Client: The target is topoisomerase II from Paenibacillus: MSVNPSMRIVCSGGHVFMGRTRTFFMIILIWARGNEMSFGSPAGRGTGDPLQLTVIPDRSVTVREVYGFQAVRGAEQVTVPLGAWEADGFRLVVMKCDKEDGGDSSGMRLVAQCELSIPAGGLVLERQGIYLNVDDLPRVDEEADQLAARREQWFRALPEFNFILEPLREGNPASAYWNIQRQLDEIVLEAVQAHDELRDLYLEMYEHISQVVESSLQP

The starting minibinder is: MKKYTFEKGTNESGNEVARAYDEDGVLHLEATKYVIGGETVYTLRYINDLDPDDDPDVLAEEMIKLLD

Consultant: All structures and binding effects discussed here are computed, not measured.

Client: What does T43V+D57E do to the binder?

Consultant: Predicted affinity falls sharply. On strand 4, V43 keeps threonine's contact with target I130 and adds Q128. On helix 1, however, the longer E57 loses the hydrogen bond to target Y131 and only grazes it. That may be the cost, though neither substitution is isolated. The starting design remains the parent.

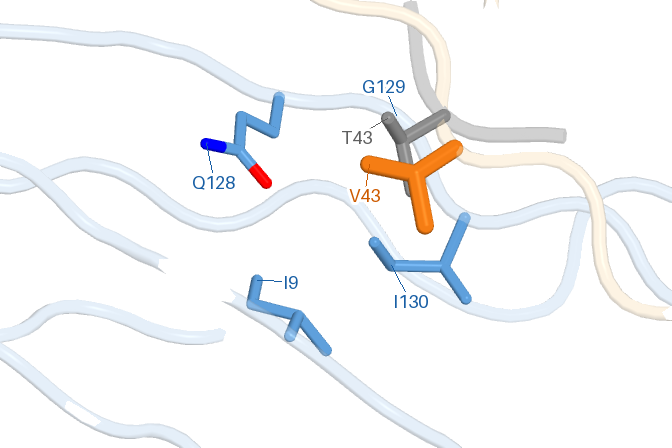
T43V beside target Q128 and I130, with the old side chain gray, the new one orange and target residues blue. Throughout, dashed lines are the polar contacts of just the one model drawn; the text follows the consensus of the predictions, so the two can differ.

Client: And V41A+T43E, both on strand 4?

Consultant: A large predicted loss. In the parent, V41 rests against target C11 and T43 against target I130. Shrinking one side chain and placing a charge beside isoleucine could spoil that packing, but this design has no reliable pose to inspect.

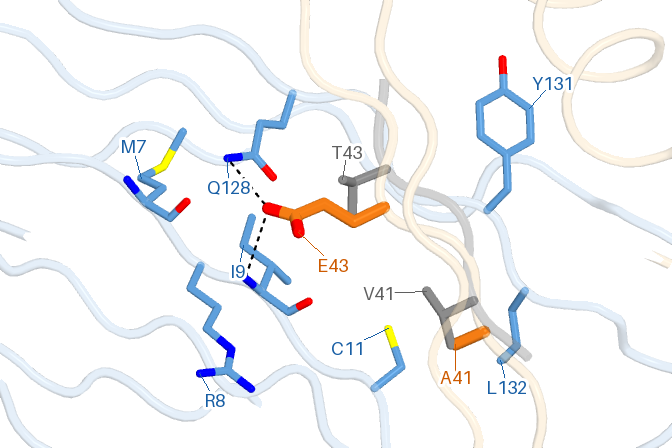
V41A+T43E near target I9, C11 and Q128.

Client: How about R45A+Y46R, further along that strand?

Consultant: The calculation strongly disfavors it and finds no convincing bound arrangement. Alanine cannot reproduce R45's salt bridge to target E126, while arginine replaces a ring lying against target R127 and Q128. Charge repulsion from R127 may add to the damage.

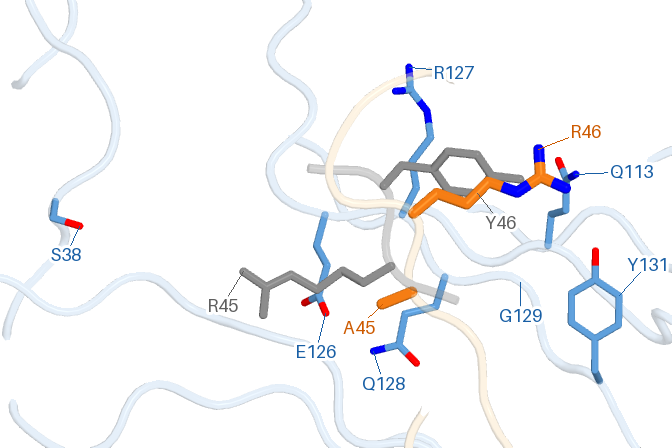
R45A+Y46R with target Q113, E126, R127 and Q128.

Client: What happens with V41I+Y46F?

Consultant: Predicted affinity drops steeply. Isoleucine adds bulk beside target C11, and phenylalanine lacks the hydroxyl that hydrogen-bonds to target Q113. Without a dependable pose, contacts cannot tell us which matters.

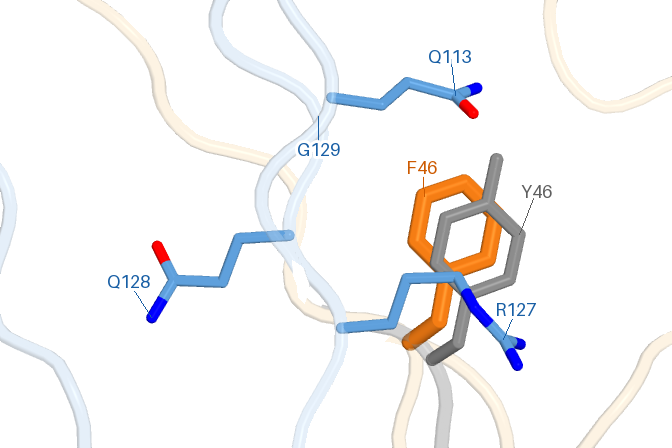
Y46F near target Q113, R127 and Q128.

Client: And I36F+D57N?

Consultant: Predicted affinity rises, and this design becomes the parent. On strand 3, F36 keeps target V10 and L198 and trades E197 for L201, a nonpolar setting that plausibly suits a ring, although binder Y34 leaves V10. N57 retains the hydrogen bond to target Y131 while shedding a charge. Either substitution could supply the gain.

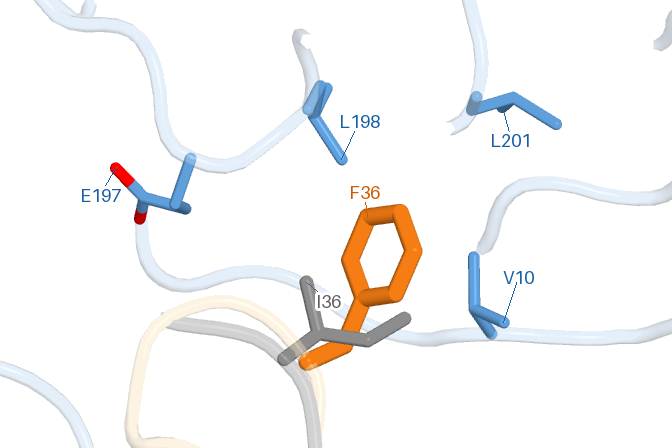
I36F among target V10, E197, L198 and L201.

Client: What does A31L+Y46F give?

Consultant: It is computed to be very unfavorable. F46 keeps its backbone hydrogen bond with target R127 but loses the bond to Q113, and binder I64 parts from target Y131. Position 31, on strand 3, has no consistent target contact before or after, so the larger leucine might disturb the binder's own fold.

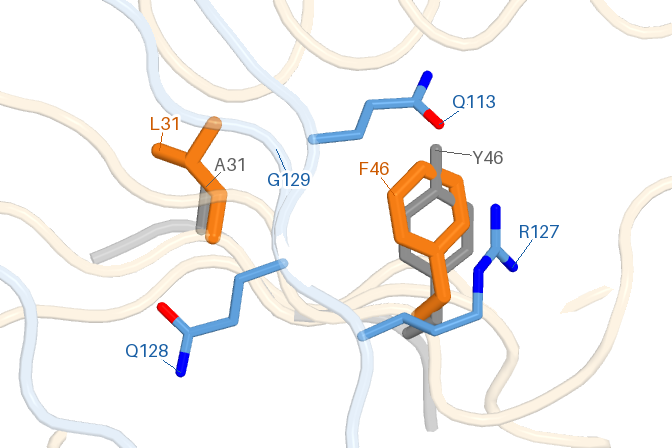
A31L+Y46F, shown with target Q113, R127 and Q128.

Client: How does E12S+R45Q fare?

Consultant: It is expected to hurt badly. Binder loop residue 12 goes from brushing target N35 to hydrogen-bonding with target E36. Q45 still lies against target E126 and Q128, but a neutral amide cannot keep the salt bridge, which probably outweighs the new bond.

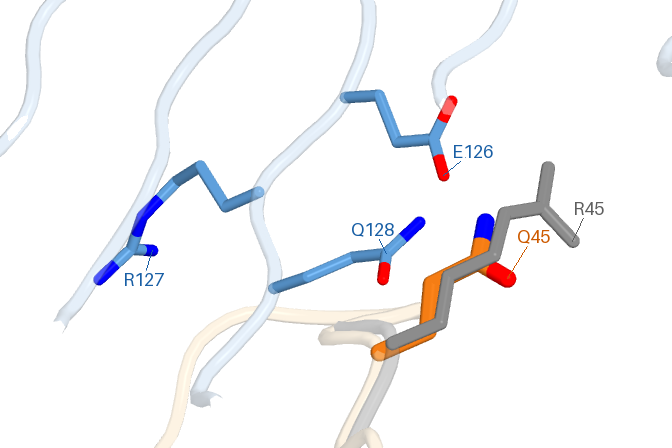
R45Q beside target E126, R127 and Q128.

Client: And E39D+N57H?

Consultant: A predicted loss. On strand 4, E39 leans on target L137 and P138, whereas the shorter aspartate only skims its surroundings. H57 keeps the hydrogen bond to target Y131 and adds contact with L110. Weaker packing at 39 is a plausible cause, but histidine may share the blame.

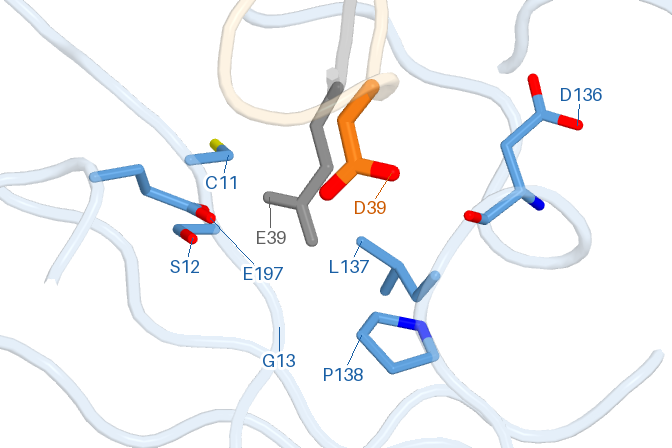
E39D near target S12, D136, L137 and P138.

Client: What about F36N+Y42H?

Consultant: Predicted affinity falls a long way. N36 hydrogen-bonds to the backbone of target E197 but gives up V10, L198 and L201. On strand 4, H42 preserves both the contact with target M108 and the backbone bond with Y131. The likelier cost is therefore lost hydrophobic packing at 36.

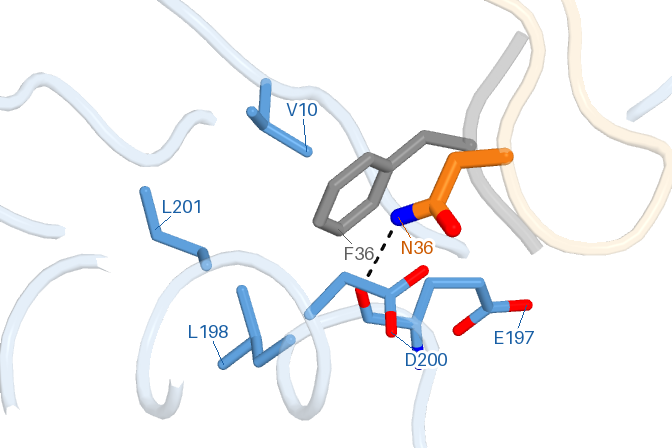
F36N with target V10, E197, L198 and L201.

Client: What comes of E39I+Y46F?

Consultant: The calculation favors it, making it the new parent. I39 settles against target S12 instead of L137 and P138. Binder F36 also reaches that serine, and Y34 regains target V10. F46 loses target Q113 and Q128 but keeps its packing and backbone bond with R127, so the tyrosine hydroxyl is dispensable here. Repacking around I39 may explain the gain, though it is not tested alone.

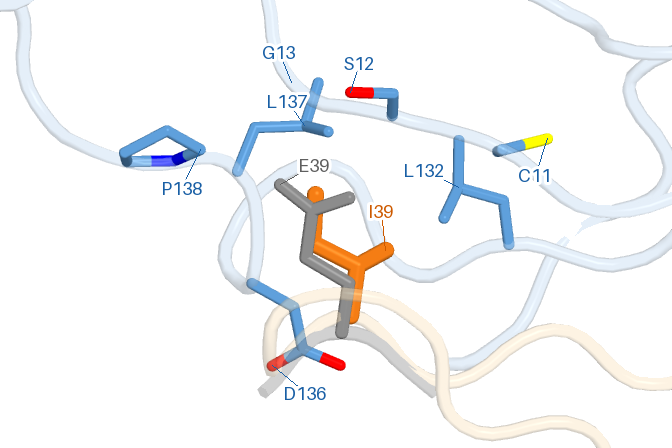
E39I near target S12, L137 and P138.

Client: And L44R+A60S?

Consultant: This pair is computed to be unfavorable. L44 on strand 4 and A60 on helix 1 both touch target Y131. Their replacements each hydrogen-bond to it, but R44 loses leucine's packing, and binder T40 and I64 leave target M108. New contacts with target C11 and D136 do not compensate, suggesting that the Y131 ring prefers nonpolar neighbours here.

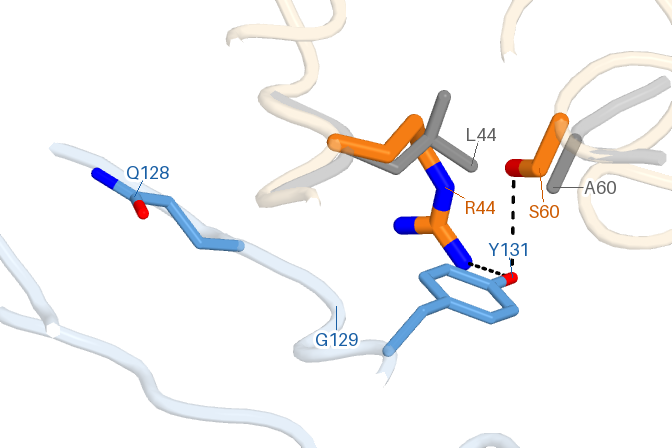
L44R+A60S around target G129 and Y131.

Client: How does G37E+I39S do?

Consultant: It brings a large predicted loss. Binder loop residue G37 scarcely meets the target, while E37 forms a salt bridge with target R151 and hydrogen bonds with S12 and D196. S39 swaps packing against target S12 for a bond to the D136 backbone. Meanwhile, binder Y34 loses target R8 and V10, and T40 loses target M108. Polar groups must shed water to pair up, so these bonds may not repay the lost packing.

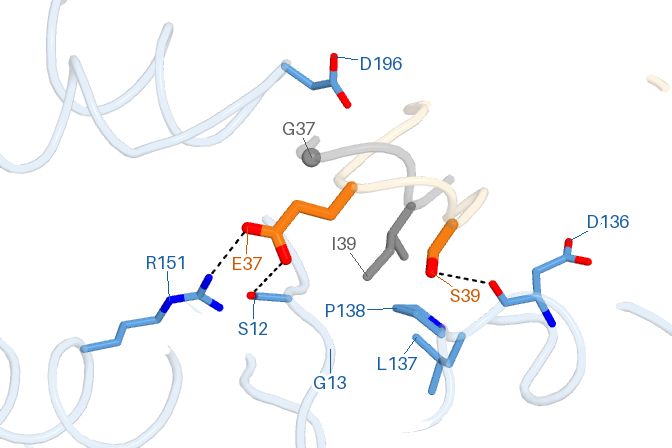
G37E+I39S with target S12, D136, R151 and D196.

Client: What about G9D+N15Y, on strands 1 and 2?

Consultant: Predicted affinity is essentially unchanged, and the parent stays. Neither original residue steadily engages the target. D9 still does not, and Y15 only brushes target R8, which fits positions outside the main interface.

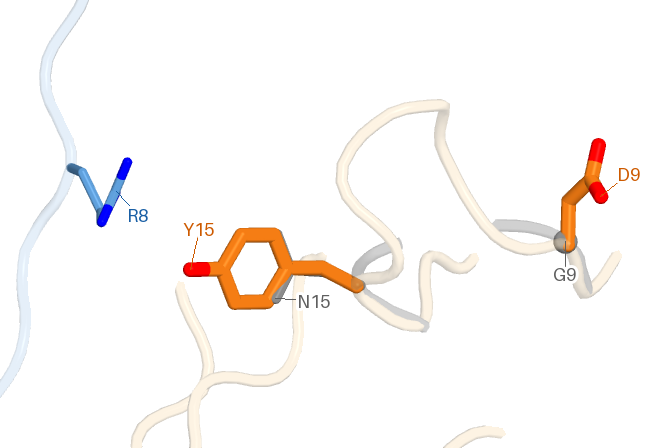
G9D+N15Y, shown with target R8.

Client: And F36R+N57H?

Consultant: It is expected to hurt. In this parent, F36 contacts target V10, S12, E197 and L198. Arginine keeps only E197, and binder Y34 also loses V10. H57 again holds target Y131 and adds L110. This fits a hydrophobic preference at 36, although both designs containing H57 are disfavored.

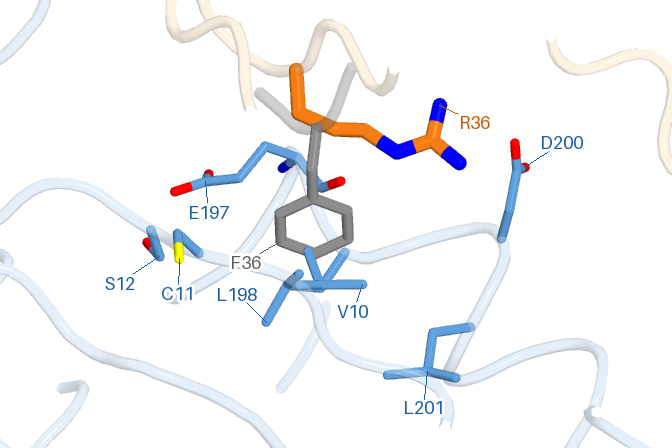
F36R among target V10, S12, E197 and L198.

Client: What does T40F+L44H do?

Consultant: The calculation disfavors it heavily and yields no trustworthy pose. In the parent, T40 meets target M108 and L44 meets target Y131. A bulky ring at 40 or a polar one at 44 could disrupt strand 4's fit, but that is conjecture.

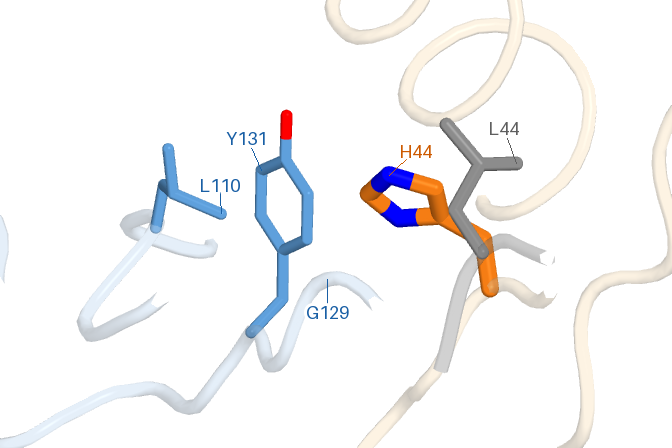
L44H near target L110, G129 and Y131.

Client: And N15Y+F36I?

Consultant: Predicted affinity holds about level, so the parent is kept. Y15 now rests against target R8 and hydrogen-bonds to it, while I36 retains target V10, E197 and L198 but loses S12. Isoleucine may serve as well as phenylalanine, or Y15 may offset a loss.

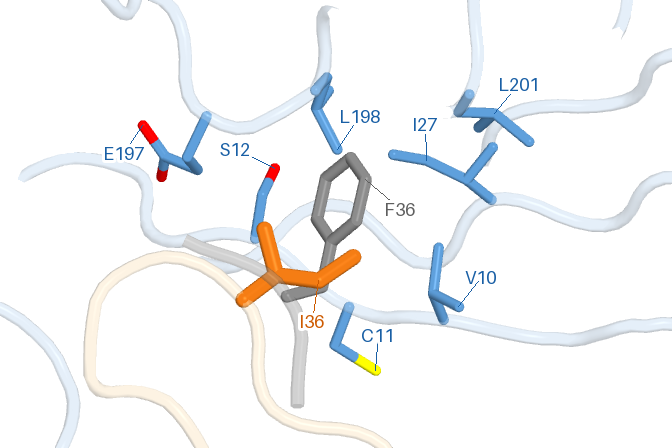
F36I beside target V10, S12, E197 and L198.

Client: Which design comes out best overall?

Consultant: The one carrying I36F+E39I+Y46F+D57N, a large predicted gain over the start with a confidently modelled interface: MKKYTFEKGTNESGNEVARAYDEDGVLHLEATKYVFGGITVYTLRFINDLDPDDDPNVLAEEMIKLLD

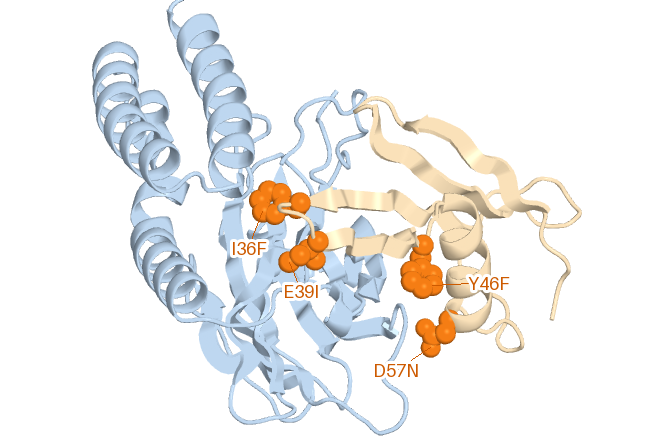
The final complex, with the target pale blue, the binder pale orange and I36F+E39I+Y46F+D57N as orange spheres.

Client: So what does this target want from a binder?

Consultant: The predictions favor a strand that pairs with the target's own, through backbone bonds from binder positions 42, 44 and 46 to target Y131, G129 and R127. Along it, they favor keeping V41 against target C11, T43 against I130 and a positive R45 opposite E126, with an aromatic residue at 46.

Around target Y131, they favor nonpolar binder residues L44, A60 and I64, plus a short hydrogen-bonding partner such as N57. Binder T40, Y42 and I64 cover target M108. Near target V10, S12 and L198, they favor Y34, phenylalanine or isoleucine at 36, and isoleucine at 39.

They disfavor removing the charge at 45, putting polar residues at 36 or 44, and trading packing for extra hydrogen bonds. Because every design changes two positions, these single-position preferences remain inferences.